Biochemist: The site on this aspartyl protease from Alteromonadales mixes greasy side chains with acids and histidines. How does a nanobody cover the greasy parts without stranding polar groups away from water?

The target sequence is: MNPVFKKAIIKFEMSETGHQIVNAKINGKPLRLILDTAAGSSVLDKSCLNDLNIIETLSDENAAGLGTPEHVMGNIEVSEIELAGIVYKNPSFVSLNLDHVQVAGGEEGVHGLLGSPFFSQHKCVIDFENHTLELLKS

The starting nanobody is: QVQLQESGGGLVQAGGSLRLSCAASGTSIRNRIVGWYRQAPGKEREFVATINSKGGTRYADSVKGRFTISRDNAKNTVYLQMNSLKPEDTAVYYCAVFVGLLIYDAYWGQGTQVTVSS

The predicted pose of the binder on its target:
């Protein structure tokens, strides 16, 4: 099986603040995600969970890693995420407060981050020349 | 070395106004998202407002139309104009300067108390 023949190519948008944004769907609902290679997890904004019909279970521990102890990471289950019509099963997401990040999405806002584990798992290439995200199909 | 100094809090009657300031030193706010959060006793710290480097803003629903965030990059300072204050706005207000997109990648101030009496 030749992986080159099984790649998907997704256009990303450049926001006014210089962030790369892709469109996705969860539970049939559209959402916008920032590509964040510095994020150690993919993240959904807590404020968006109700609109996506996602139930959160709060962690017994304070925030992951170094940071403010007042923010509590949520455990969530995402069974599928759709990118450019391609379905990816059981992507790993957590929930965090990302209200401050929404200003990066302009009028439409943003709903979360795709993090480094997602890029590694799907052998992604972020192409700043063509404004595309390349990834393996499923 | 990095310090965020909030000021402008105090006691005010319902319907009144306050203007909070947050002066940053040891880091520049110019190209960063900056925001205000608040925490009432016994509650989680909650989002109030953010402003991006291009002047785009977002507000919590509970403060829309009453609060205005602004920034002055030359003074390395961010402001929160709070109008039509309500007793439920009583909280410690914290400014934050975000160096990354995750909340734990921020510098935080020590907070300034806002108390709104009925």

Structural biologist: Every structure and binding outcome here comes from a prediction model, not from measurement. Numbering is sequential along each chain, rather than by an antibody scheme. At the start, the binder's CDR3 lies against the target's H100 and nearby hydrophobic residues, CDR2 meets E16, T17 and V103, and the framework reaches E70 and D99.

Biochemist: Would one expect the binder with R58->N + Y104->S to bind less well than the starting design?

Structural biologist: No, comparable binding is predicted. In CDR2, R58 rests against the target's Q102, whereas asparagine hydrogen-bonds to the backbone of D99. In CDR3, Y104 only grazes the target's A64 and L96, and serine makes no lasting contact. The changes may be minor or may cancel. Neither is kept.

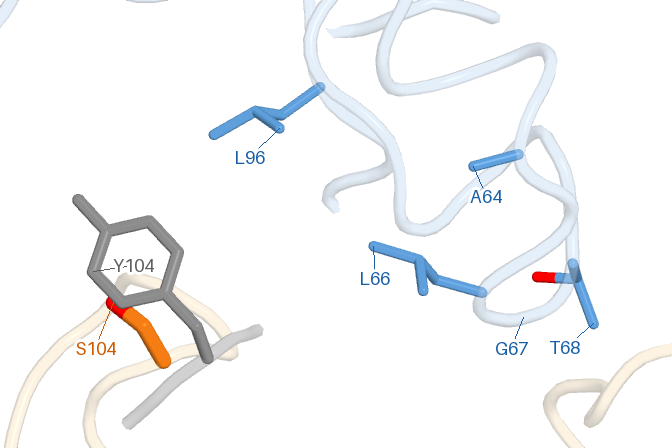
Y104->S is shown near the target's A64 and L96, with the old side chain gray, the new one orange and target residues blue. Only one of the repeated predictions is pictured each time, with dashes for its possible hydrogen bonds; the description keeps to bonds found in a majority of the models.

Biochemist: Suppose we swap in S53->E. Is that an upgrade?

Structural biologist: No, a large predicted downgrade, so serine stays. This CDR2 residue just brushes the target's T17, and with glutamate no reliable complex emerges. A longer, negative side chain may be unwelcome near the target's E16, but there are no new contacts to test that idea.

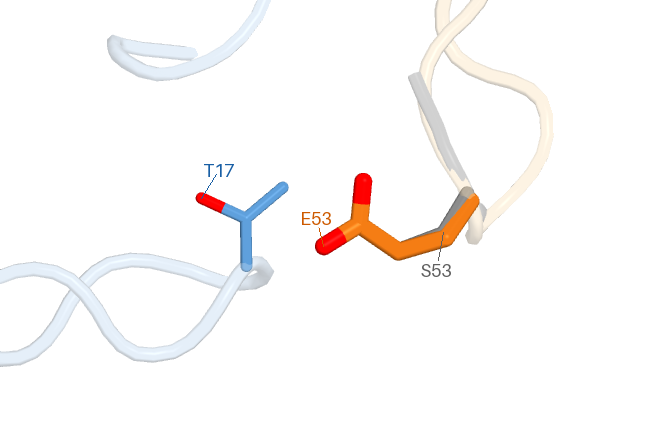
S53->E is shown with the target's T17.

Biochemist: Is the T50->V variant predicted to bind the target more tightly?

Structural biologist: Yes, it is predicted to, and it becomes the best design so far. T50 in CDR2 lies against the target's H100; valine keeps that contact and also reaches V103. Framework E44 now touches the target's E70 too. Valine has nearly threonine's shape, with a methyl replacing the hydroxyl, which probably suits the greasy V103 better.

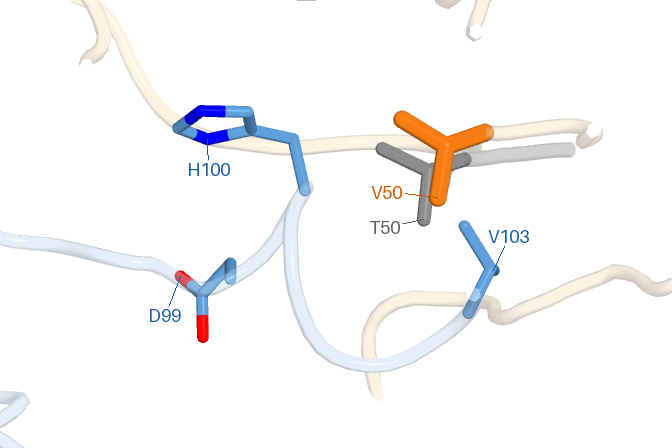
T50->V is shown with the target's D99, H100 and V103.

Biochemist: Compared with the best design so far, does I103->P improve binding?

Structural biologist: Yes, predicted binding improves, and proline is carried forward. The CDR3 isoleucine touches the target's H71 and H100. Proline retains both, adds L96 and accepts a backbone hydrogen bond from H71. Its neighbours L102 and Y104 gain the target's A39 and H71 respectively, while Y104 leaves A64 and E44 leaves E70. Proline's ring restricts the backbone, so it may hold the loop in a shape that fits.

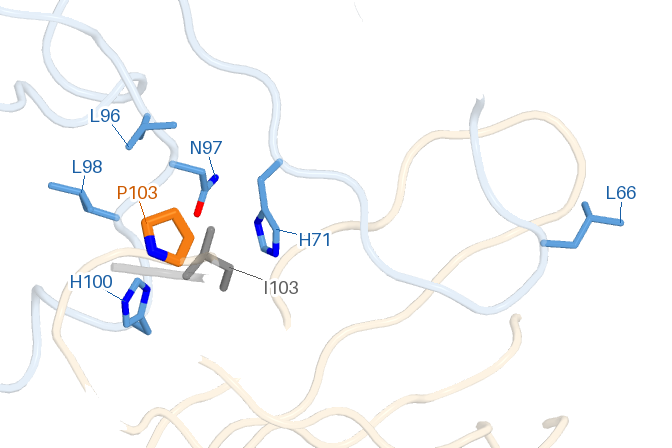
I103->P is shown with the target's H71, L96 and H100.

Biochemist: Tell me if P103->V compromises binding.

Structural biologist: Yes, predicted binding suffers, so proline stays. Valine touches only the target's H71, giving up L96, H100 and the hydrogen bond. The binder's L102 also loses A39, although E44 regains E70. A greasy side chain of similar size seems unable to replace the ring.

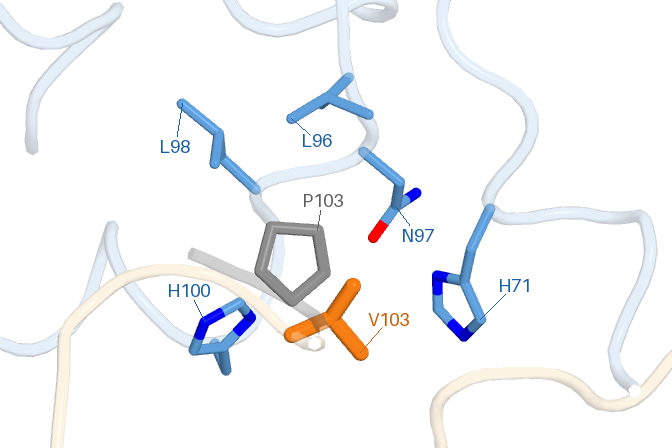
P103->V is shown with the target's H71, L96 and H100.

Biochemist: Evaluate N52->G: better binder, worse binder, or equivalent?

Structural biologist: Better in the prediction, and it is kept. N52 in CDR2 touches the target's T17 and V103 and hydrogen-bonds to E16 and the V103 backbone. Glycine merely skims V103, so the contacts don't explain the gain. Perhaps it relieves crowding or allows a more comfortable turn.

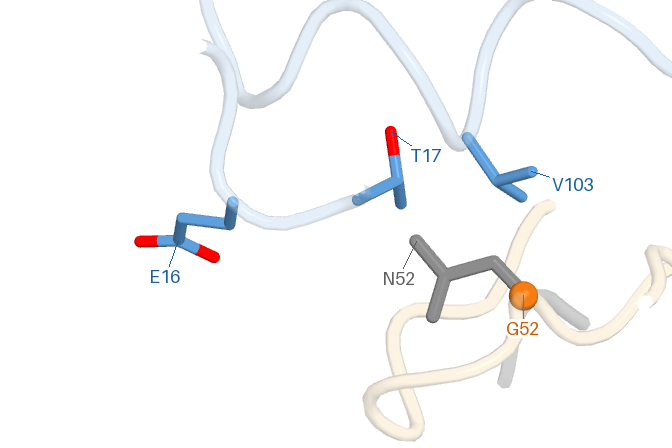
N52->G is shown with the target's E16, T17 and V103.

Biochemist: Is the P103->F variant expected to bind less well than the best design so far?

Structural biologist: Yes, much weaker binding is predicted, and the edit is dropped. Proline nestles among the target's H71, L96 and H100, but phenylalanine only brushes A38, and the binder shifts position. The binder's R58 gains a salt bridge to D99 and L102 meets the target's L113, apparently without compensating. The aromatic ring is probably too bulky for proline's place.

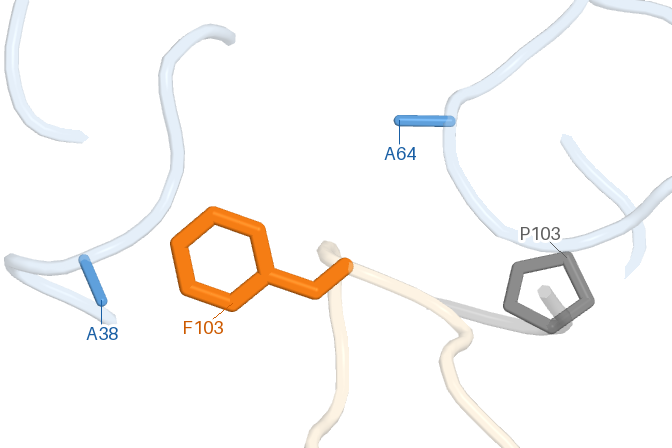
P103->F is shown with the target's A38 and A64, with the old binder laid onto the new pose.

Biochemist: Suppose we make V50->F + P103->S. Would that be an upgrade?

Structural biologist: No, a steep downgrade in the prediction, and both are discarded. The binder's V50 and P103 both touch the target's H100, and with the replacements the model finds no dependable placement. Phenylalanine may crowd the interface and serine may loosen CDR3, but this candidate cannot separate the two.

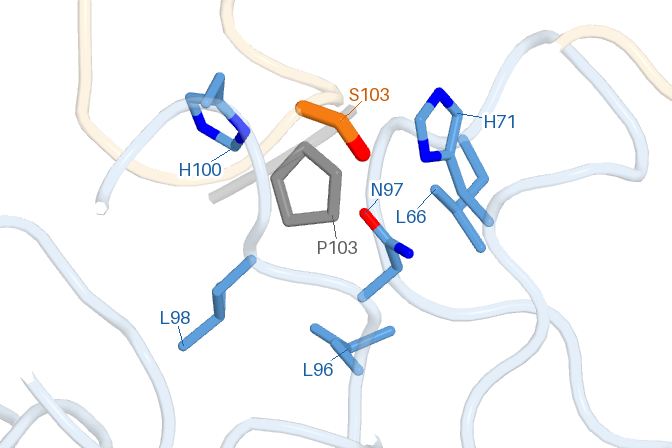
P103->S is shown with the target's H71, L96 and H100.

Biochemist: Is I33->V predicted to bind more tightly than the best design so far?

Structural biologist: No, predicted binding is far weaker, so isoleucine stays. I33 in CDR1 now spans the target's H100 and V103, while valine, one carbon shorter, reaches only V103. The binder's L101 picks up D36 and W108 picks up H71, yet the reach to H100 seems to matter more.

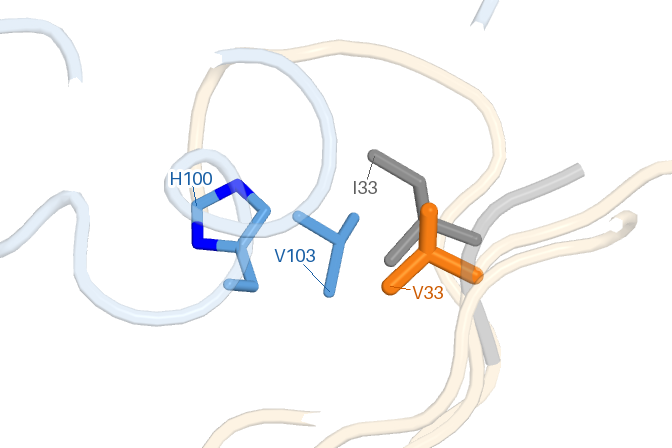
I33->V is shown with the target's H100 and V103.

Biochemist: Does L101->M improve on the best design so far?

Structural biologist: No, predicted binding declines, and leucine is retained. This CDR3 leucine sits among the target's H19, I34, V101 and L113, with a backbone hydrogen bond to H100. Methionine keeps all of that except I34. A branched side chain probably fills this hydrophobic hollow better than a slender, flexible one.

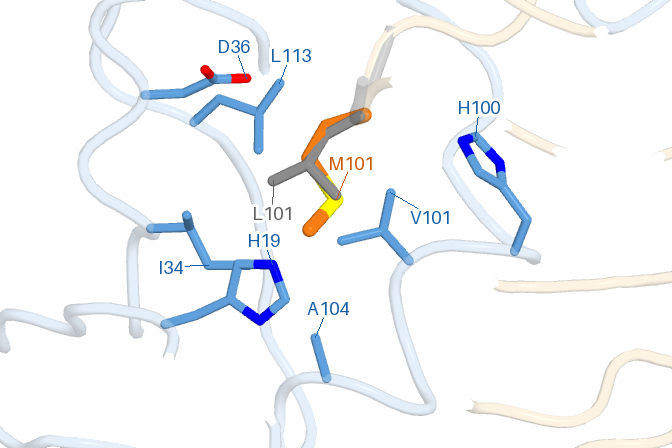
L101->M is shown with the target's H19, I34, H100, V101 and L113.

Biochemist: Tell me whether G52->T compromises binding.

Structural biologist: Yes, it is predicted to, so glycine stays. Threonine presses on the target's T17 and V103, where glycine is hardly in contact, and the binder's R58 gains polar bonds to D99 and Q102. However, the binder's I33 loses both H100 and V103. A side chain at 52 may cost more in overall fit than it earns locally, consistent with glycine outdoing asparagine.

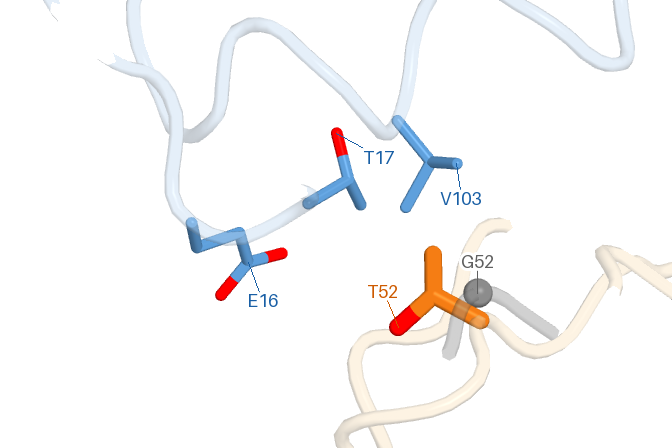
G52->T is shown with the target's E16, T17 and V103.

Biochemist: Evaluate K54->H + G56->R: better, worse, or equivalent?

Structural biologist: A better predicted binder, and both edits are carried forward. Both original CDR2 residues scarcely reach the target. H54 now hydrogen-bonds to the backbone of the target's E16 and rests on T17. R56 forms a salt bridge with E16 and lies along V103, G106 and E107, while the binder's R58 pairs with D99. Arginine plausibly suits this acidic edge, offering a positive tip and a long stem for packing, though the credit here belongs to the pair.

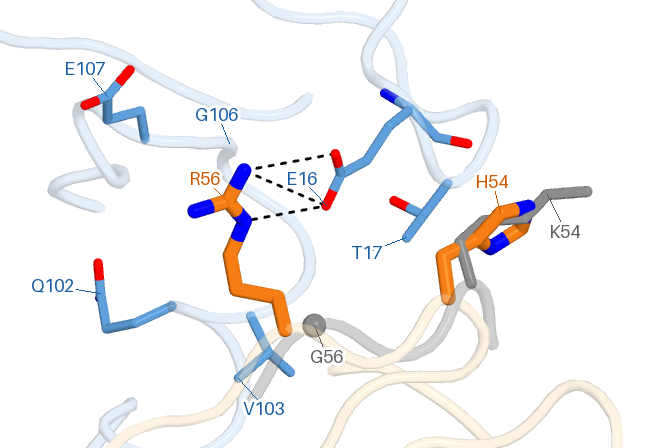
G56->R and K54->H are shown with the target's E16, T17, V103, G106 and E107.

Biochemist: Would one expect G52->N + R56->G to bind less well than the best design so far?

Structural biologist: Yes, far weaker binding is predicted, and neither is kept. Asparagine recovers its hydrogen bonds to the target's E16 and the V103 backbone, but glycine at 56 forfeits the salt bridge and the packing along V103, G106 and E107. Either reversal could contribute. Keeping H54 is not enough to offset them.

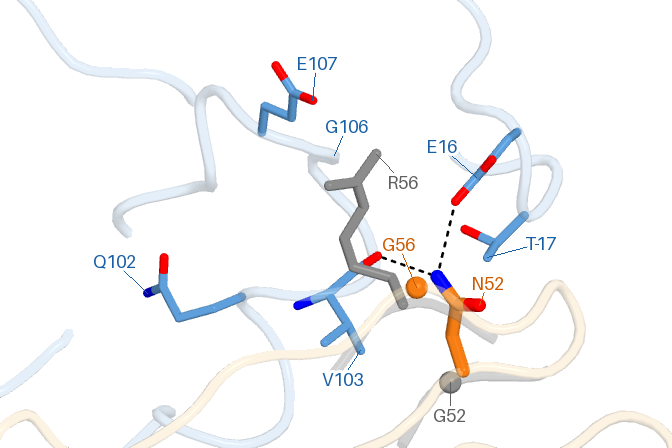
R56->G and G52->N are shown with the target's E16, T17, V103, G106 and E107.

Biochemist: Suppose we swap in R56->S alone. An upgrade?

Structural biologist: No, a predicted downgrade, so arginine stays. Serine only grazes the target's E16 and V103, with no salt bridge and no reach to G106 or E107. The binder's R58 also loses its bridge to D99. This isolates position 56 and suggests that arginine contributes in its own right, through charge, length or both.

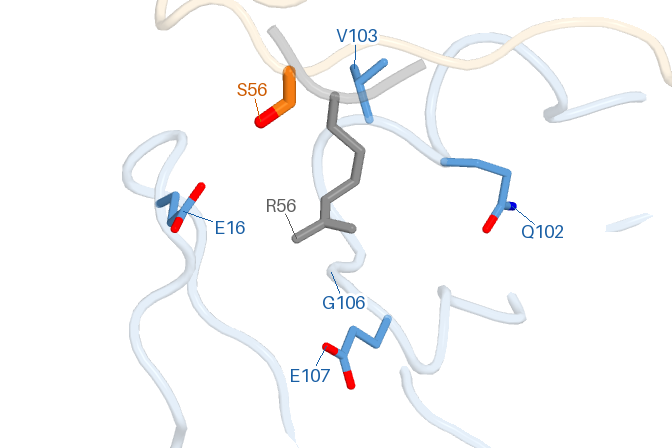
R56->S is shown with the target's E16, V103, G106 and E107.

Biochemist: Is the S53->N variant expected to hold the target more tightly?

Structural biologist: No, modelled binding is weaker, and serine remains. Both residues barely reach the target's T17, so the contacts offer no explanation. Since neutral asparagine and charged glutamate both fall short, small size or loop shape may matter here, beyond charge alone.

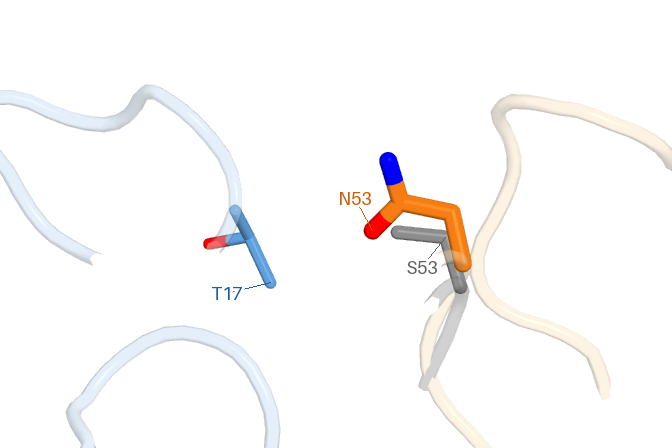
S53->N is shown with the target's T17.

Biochemist: Compared with the best design so far, does F98->I + L101->G improve binding?

Structural biologist: No, predicted binding falls sharply, and both are rejected. In CDR3, F98 lies against the target's H100, and L101 fills the hollow formed by I34, V101 and L113. The edited binder has no convincing pose. Removing an aromatic ring and emptying a hydrophobic pocket could each be costly, but their shares are unknown.

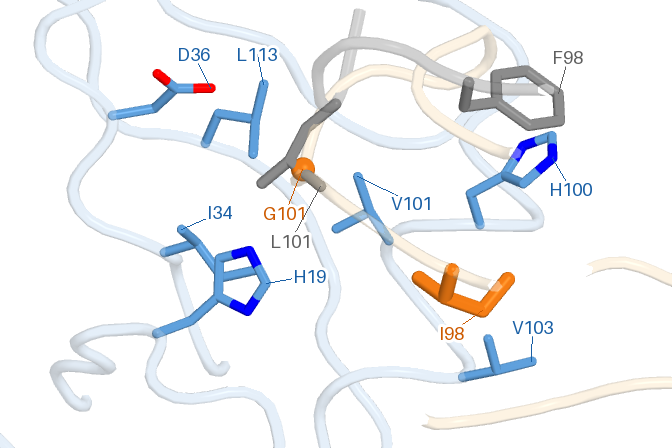
L101->G and F98->I are shown with the target's I34, H100, V101 and L113.

Biochemist: Tell me if P103->S by itself compromises binding.

Structural biologist: Yes, severely in the prediction, so proline stays. In this design it packs against the target's L96 and H100; serine offers a backbone hydrogen bond to H100 instead. The binder's L101 gains H19 but loses the target's V101 and L113, and L102 loses A39. The disturbance spreads along CDR3, supporting the idea that proline organizes the loop. Serine could thus account for the earlier loss with V50->F, leaving that edit's own effect unknown.

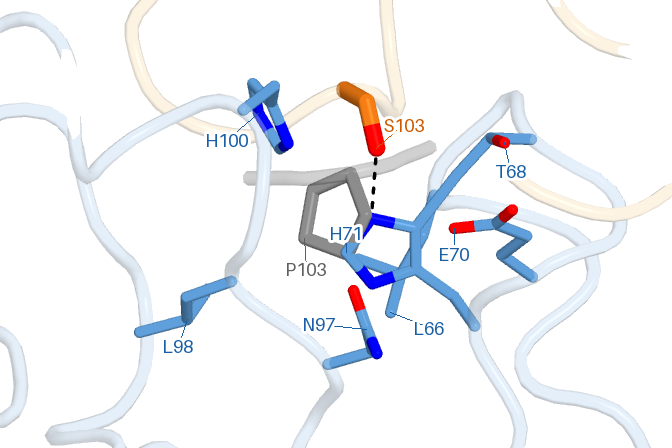
P103->S is shown with the target's H71, L98 and H100.

Biochemist: Evaluate P103->L: better, worse, or equivalent?

Structural biologist: Worse, by prediction, and it is not kept. Leucine holds the target's H100 but loses L96. The binder's L102 gains L113, while Y104 loses H71 and H54 loses its hydrogen bond to the E16 backbone. As with isoleucine and valine, hydrophobicity alone seems not to reproduce proline's fit.

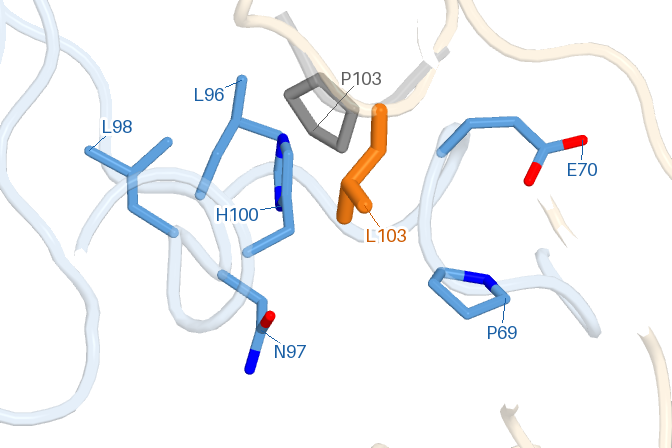
P103->L is shown with the target's L96, L98 and H100.

Biochemist: Which design comes out best overall?

Structural biologist: The one carrying T50->V + N52->G + K54->H + G56->R + I103->P. It is predicted to bind far better than the start, with a confidently modelled interface.

Its sequence is: QVQLQESGGGLVQAGGSLRLSCAASGTSIRNRIVGWYRQAPGKEREFVAVIGSHGRTRYADSVKGRFTISRDNAKNTVYLQMNSLKPEDTAVYYCAVFVGLLPYDAYWGQGTQVTVSS

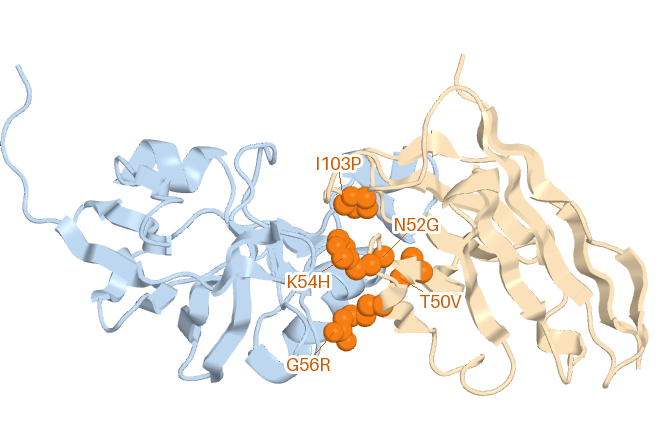
The whole final complex is shown with the target pale blue, the binder pale orange and side chains that differ from the start as orange spheres.

Biochemist: So what does this target want from a binder?

Structural biologist: The predictions favor close-fitting nonpolar side chains around the target's H100 and V103, supplied by the binder's I33, V50, F98 and P103. Position 33 needs isoleucine's reach, and 103 prefers proline to every alternative tried. The hollow formed by the target's I34, V101 and L113 favors a branched leucine at binder position 101.

At the acidic edge, the predictions favor arginine at binder position 56, facing the target's E16. H54 and R58 add polar contacts to E16 and D99, though their separate worth is not established. Nearby, small residues do best: glycine at 52 and serine at 53.

They disfavor shortening the binder's I33 or R56, replacing L101 with methionine, enlarging 52 or 53, and putting an aromatic or small polar residue at 103. Extra hydrogen bonds appear to be a poor trade when the hydrophobic packing loosens in return.